Researcher: The target is the methicillin resistance regulatory protein MecI from Planctomycetales.

Target sequence: MARKKTLHVTDTEFAVLRVLWQNGKETARRITEEVYPNCTASDFATVHSMLKRLEAKGAVKRDRSTHPHGFAAAVTESDIAGLKLAELADQLSDGSMAPFILHLMEAQKLSQEDADAIRKMLKNYKPKGL

Starting binder: SLMGMYEAVRGANDPKEVADLKDDVNYLAEILIFKYENSKSPKIKAVLSEMRKMLLELAKFDNVKLDDEIMRRLKKVMMEMIGLLMKLEAIA

The predicted pose of the binder on its target:
């Protein structure tokens, strides 16, 4: 298997994942009904294509024990958010997250609760590979 | 096309390729069932009933290691399903 450190999902694929995060395991039909209110056969085919791609990316897992097959998210919202932030860091700051965190602090975008949680987590944080 | 899918199934020899084709046949069958499930035509209802039974036959090959004999049997089920899909398109 090729290296899969970067998971990239489209906005529509993200909508599928949101349905799975909210509802748990669902059939392609149920996912389609949630994502596309007027649920046409074309929409259903589109959702199947997205589920195939998401499965290949490791973002969704297929449950073949039921018929039709069920699908569940294999990644969390936090996983996807983290990957999007890492992509921005790679594009804009050579992989460093510090400029983004400093910007949020300077803009007063961190609540006291956020700051307390971050401070607590940093106390024992050890970067990978040290 | 359905004939193109039929030919792809007949010619496939790699277990991964056959498994991918099985998922494609399964998905197309589900799409056509969705499209026609509210039909009042007895002919269409009968074909859909056969297609649902054939999906259960396809499901017997989930989580099964695909040796040459099992692949041959799976390909036969897949080609039978494609035949039902062609029948549905002809009467719908």
């Amino acid at each position: 298997m090729a290296r899969k450190k970067t998971l990239h999902v489209t906005d529509t694929e993200f909508a599928v994942l949101r349905v799975l995060w909210q509802n748990g395991k669902e059939t392609a039909r149920r996912i389609t009904e949630e994502v596309y209110p007027n649920c046409t056969a074309s929409d259903f085919a589109t959702v199947h294509s997205m589920l195939k791609r998401l499965e290949a990316k490791g973002a969704v897992k297929r449950d073949r024990s039921t018929h039709p097959h069920g699908f569940a998210a294999a990644v969390t919202e936090s996983d996807i958010a983290g990957l999007k932030l890492a992509e921005l860091a790679d594009q804009l700051s050579d992989g460093s997250m510090a400029p983004f965190i400093l910007h949020l602090m300077e803009a007063q975008k961190l609540s006291q609760e956020d700051a307390d949680a971050i401070r607590k987590m940093l106390k024992n944080y050890k970067p990978k590979g040290l | 096309s359905l004939m193109g899918m039929y030919e792809a199934v007949r010619g496939a020899n790699d277990p991964k390729e056959v498994a991918d084709l099985k998922d494609d046949v399964n998905y197309l069958a589900e799409i056509l069932i969705f499209k026609y499930e509210n039909s009042k035509s007895p002919k269409i209802k009968a074909v859909l009933s056969e297609m649902r039974k054939m999906l259960l036959e396809l499901a017997k090959f989930d989580n099964v290691k695909l040796d040459d004999e099992i692949m041959r049997r799976l390909k036969k089920v897949m080609m039978e399903m494609i035949g039902l899909l062609m029948k549905l398109e002809a009467i719908a």

Modeller: Every structure and binding outcome here is predicted by a computer model rather than measured.

Researcher: What happens with E to Q at binder position 37 and D to N at position 62?

Modeller: The pair is predicted to destabilize the complex, leaving no reliable binding pose. In the template, our best design so far, loop residue E37 forms a salt bridge with target R29, while D62 in helix 3 rests against target R64 and hydrogen-bonds to H69. Both amides remove negative charge beside an arginine, which may explain the loss.

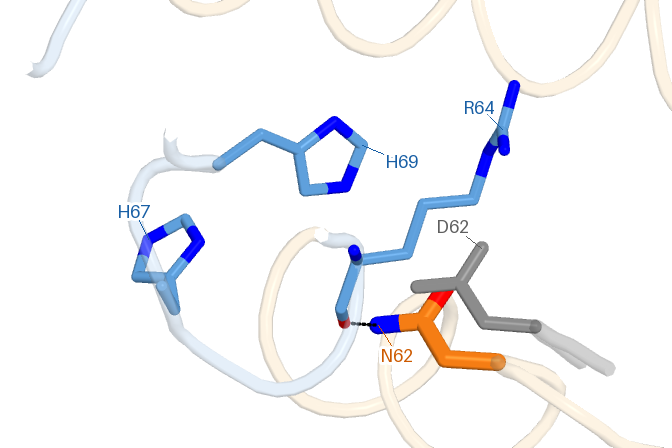
D to N at position 62 near target R64, H67 and H69, with the old side chain gray, the new one orange and target residues blue. Throughout, dashed lines are the polar contacts of just the one model drawn; the text follows the consensus of the predictions, so the two can differ.

Researcher: How about D to L at position 24 with L to S at position 56?

Modeller: That is predicted to be damaging, and the binder's placement becomes uncertain. Leucine cannot keep the salt bridge from D24, in helix 2, to target K52. L56 has no lasting target contact, but polar serine might weaken the binder's own packing.

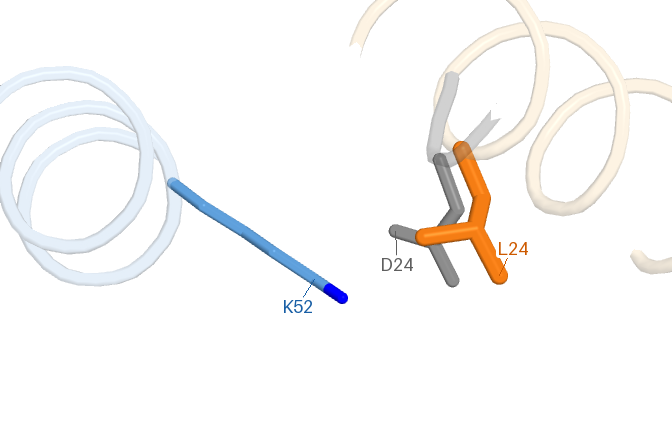
D to L at position 24 near target K52.

Researcher: And E to Q at position 30 with E to N at position 37?

Modeller: This candidate is predicted to destabilize the complex severely. In helix 2, E30 lies against target F44 and hydrogen-bonds to H48. Glutamine could still hydrogen-bond, but both edits remove charge, and the shorter N37 cannot form the salt bridge to target R29. No clear pose emerges.

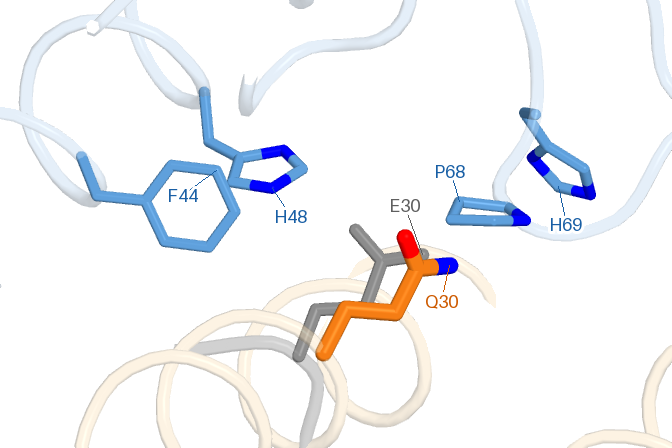
E to Q at position 30, overlaid on the template's pose, near target F44, H48, P68 and H69.

Researcher: What of V to L at position 77 and L to V at position 84?

Modeller: Together they are predicted to be advantageous, so this becomes the template. Both sit in helix 4 without consistent target contact before or after. The contacts don't explain the gain, though the binder's internal packing might.

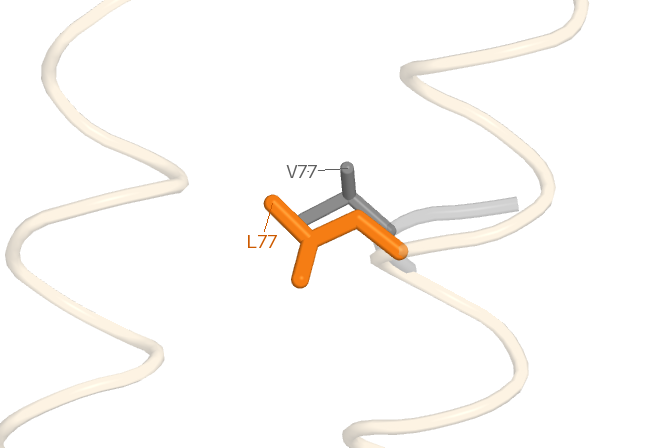
V to L at position 77, with no target residue close enough to draw.

Researcher: Suppose we take A to K at position 59 and D to H at position 62?

Modeller: The edits are predicted to be damaging, with no dependable pose. A59 in helix 3 nestles against target H67, where a long lysine may not fit. Replacing D62 also removes an acid beside target R64 and H69, so the pair may suit this basic loop poorly.

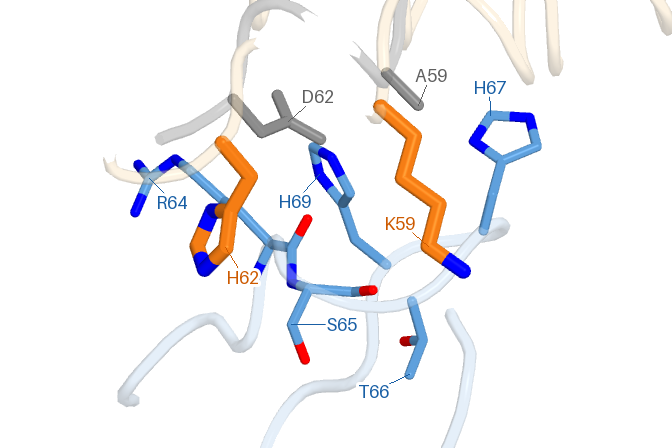
D to H at position 62 and A to K at position 59 near target R64, H67 and H69.

Researcher: What about D to E at position 23 with K to R at position 35?

Modeller: Although both keep their charge, they are predicted to be highly damaging. In helix 2, D23 touches target R62 and forms a salt bridge with R64, while K35 leans on target A41. The larger replacements yield no trustworthy pose, suggesting that reach or shape matters alongside charge.

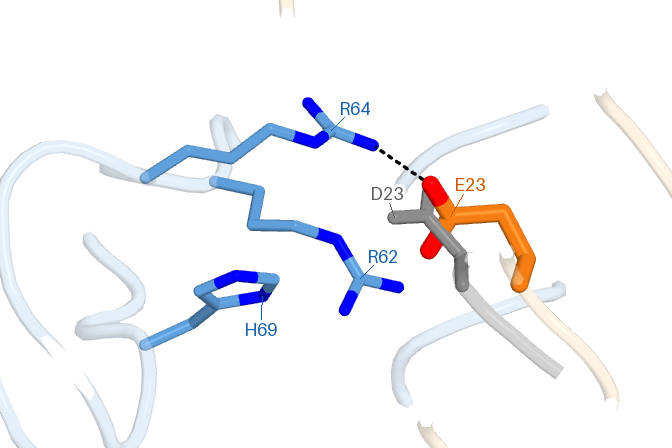
D to E at position 23 near target R62, R64 and H69.

Researcher: How do D to T at position 23 and Y to F at position 27 fare?

Modeller: They are predicted to destabilize the complex greatly, leaving its arrangement unresolved. Phenylalanine keeps the ring that Y27, in helix 2, sets against target H48, but drops the hydroxyl. Threonine gives up the salt bridge to target R64, a plausible but unproven cause.

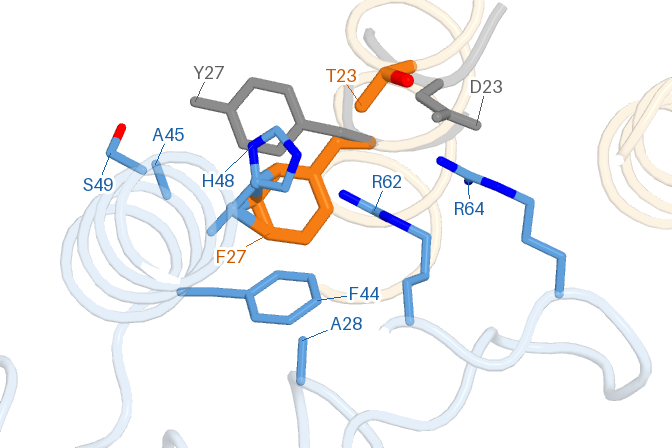
Y to F at position 27 and D to T at position 23 near target F44, H48, R62 and R64.

Researcher: Consider F to L at position 34 with A to E at position 59.

Modeller: That combination is predicted to be very damaging, and no firm pose remains. F34 in helix 2 fits against target R29, C39, T40, A41 and F44. Branched leucine may match that patch poorly, or glutamate may crowd target H67.

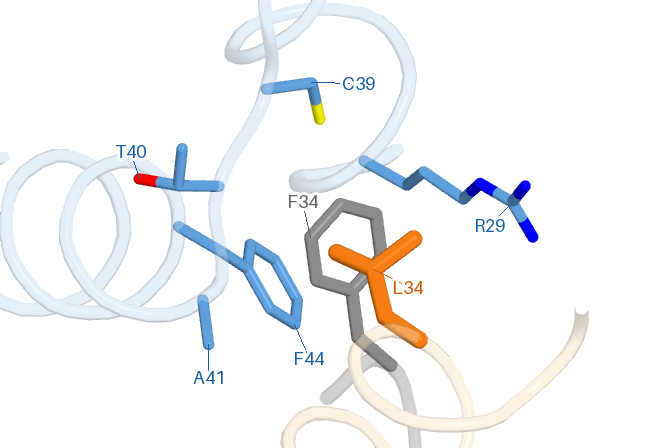
F to L at position 34 near target R29, C39, T40, A41 and F44.

Researcher: And F to Q at position 34 with D to N at position 62?

Modeller: These are predicted to destabilize the complex sharply, with no convincing placement. Glutamine brings a polar amide to the patch around target F44, where a nonpolar ring sat. N62 also loses the charge beside target R64, so either could be responsible.

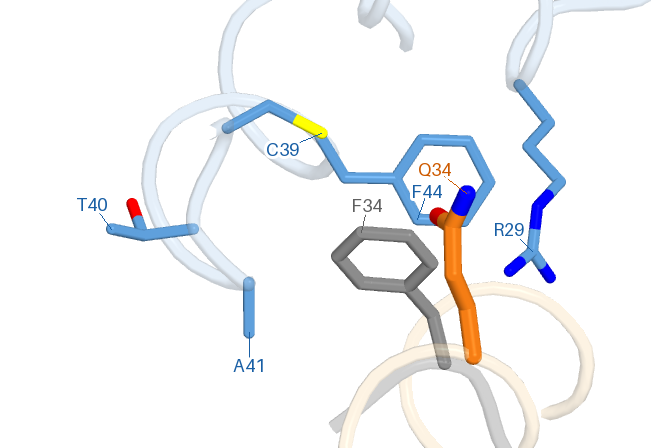
F to Q at position 34, overlaid on the template's pose, near target R29, C39, T40, A41 and F44.

Researcher: What follows from D to N at position 23 and E to L at position 30?

Modeller: The candidate is predicted to be severely damaging, leaving the pose in doubt. Asparagine matches aspartate's size but cannot form its salt bridge with target R64. Leucine could touch target F44, but cannot hydrogen-bond to H48.

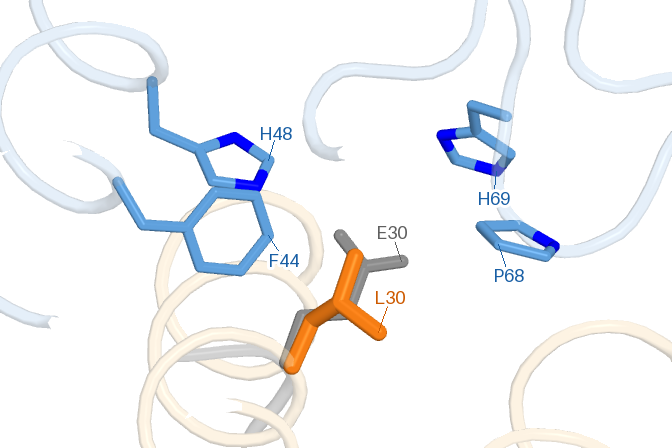
E to L at position 30, overlaid on the template's pose, near target F44, H48, P68 and H69.

Researcher: How about E to Q at position 30 with F to Y at position 34?

Modeller: Despite their similar shapes, the replacements are predicted to destabilize the complex markedly. No reliable pose appears. Tyrosine's hydroxyl may be hard to accommodate near target C39 and T40, though the lost charge beside target H48 could also matter.

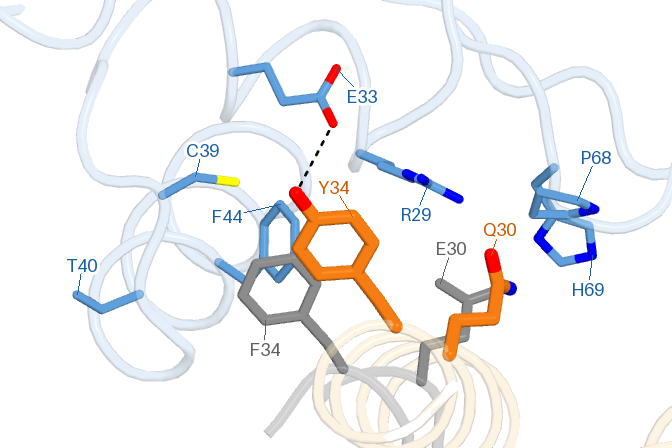
F to Y at position 34 and E to Q at position 30 near target R29, C39, T40, F44 and H69.

Researcher: What about Y to D at position 27 and N to K at position 38?

Modeller: This pair is predicted to stabilize the complex greatly and becomes the template. D27 still touches target H48 and adds a salt bridge to R62, the likeliest source of the gain, since loop position 38 stays out of steady contact. Binder D62 also gains a hydrogen bond to target H67. The apparent costs are that E30 loses its hold on target F44 and H48, and D23 nears the like-charged target E55.

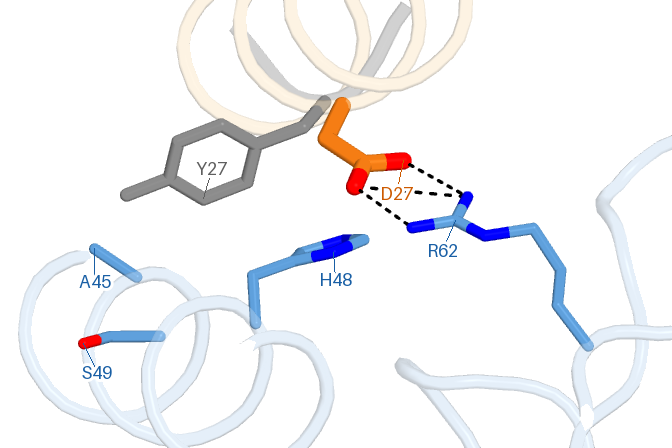
Y to D at position 27 near target A45, H48, S49 and R62.

Researcher: And K to R at position 53 with L to A at position 74?

Modeller: They are predicted to be tolerated, with little change, so the template stays. These positions, in helices 3 and 4, make no persistent target contact with either side chain.

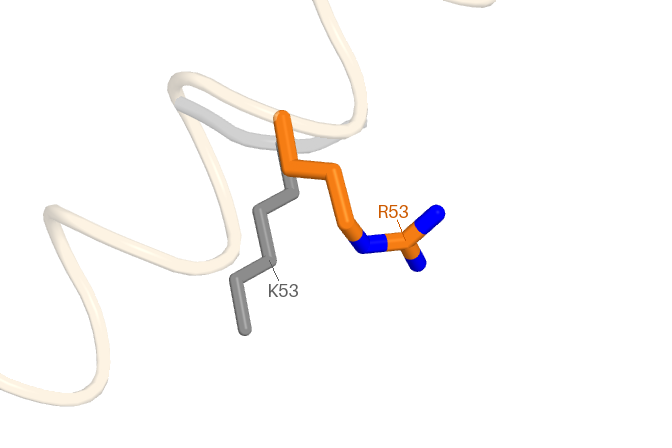
K to R at position 53, with no target residue close enough to draw.

Researcher: What happens with E to R at position 30 and F to Y at position 34?

Modeller: The result is predicted to be highly damaging, with no settled pose. E30 now only grazes target F44, H48 and P68, but arginine brings bulk and positive charge toward an already basic surface. Tyrosine again adds a hydroxyl to the patch around target C39, and neither edit is isolated.

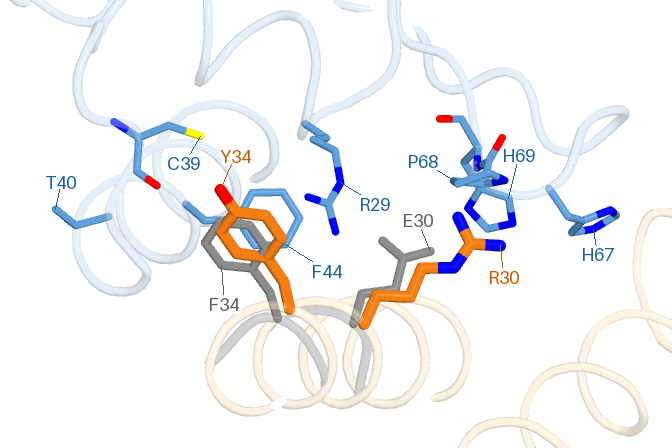
F to Y at position 34 and E to R at position 30, overlaid on the template's pose, near target R29, F44, H67 and H69.

Researcher: Suppose we make D to Q at position 20 and D to Y at position 27?

Modeller: That is predicted to destabilize the complex substantially. Position 20, in helix 2, just brushes target K52 either way. Y27 touches target H48 but loses the R62 salt bridge, supporting the value of aspartate here. Binder L55 gains contact with target H67, but A59 and D62 lose theirs, and binder I31 parts from target H48.

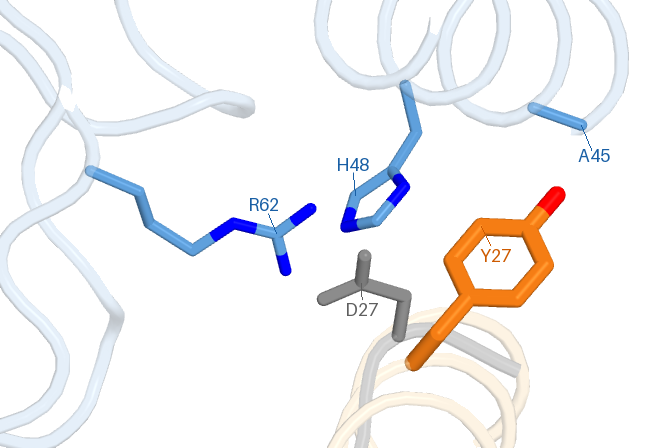
D to Y at position 27 near target A45, H48 and R62.

Researcher: How about E to N at position 7 with F to M at position 34?

Modeller: These are predicted to be tolerated, without a clear gain, so the template stands. Position 7, in helix 1, has no regular target contact. Flexible, nonpolar methionine keeps target R29, C39 and F44 but loses T40 and A41. Binder E30 regains its packing with target F44 and hydrogen bond to H48, perhaps compensating.

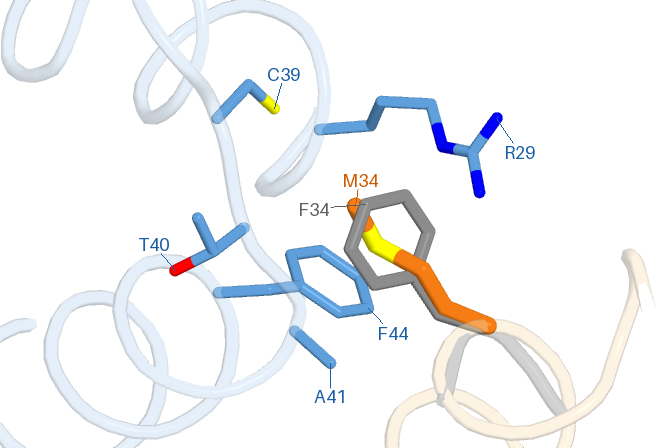
F to M at position 34 near target R29, C39, T40, A41 and F44.

Researcher: Which design comes out best overall?

Modeller: The one carrying L77, V84, D27 and K38, which is predicted to bind far better than the start.

Its sequence: SLMGMYEAVRGANDPKEVADLKDDVNDLAEILIFKYEKSKSPKIKAVLSEMRKMLLELAKFDNVKLDDEIMRRLKKLMMEMIGVLMKLEAIA

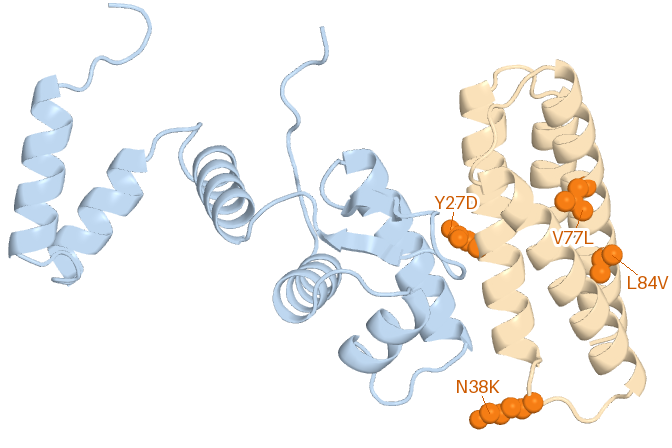
The final complex, with the target pale blue, the binder pale orange and side chains that differ from the start as orange spheres.

Researcher: So what does this target want from a binder?

Modeller: The predictions favor acids facing its basic residues: binder D23 with target R62 and R64, D27 with R62, D24 with K52, E37 with R29, and D62 beside R64, H67 and H69. They also favor nonpolar packing around target F44, from I31 and either F or M at position 34. Binder K35 rests on target A41, and small A59 on H67.

They argue against neutralizing those acids, lengthening D23, enlarging A59, replacing E30 with Q, L or R, or putting L, Q or Y at position 34. Because every edit comes paired with another, these preferences for single positions remain inferences.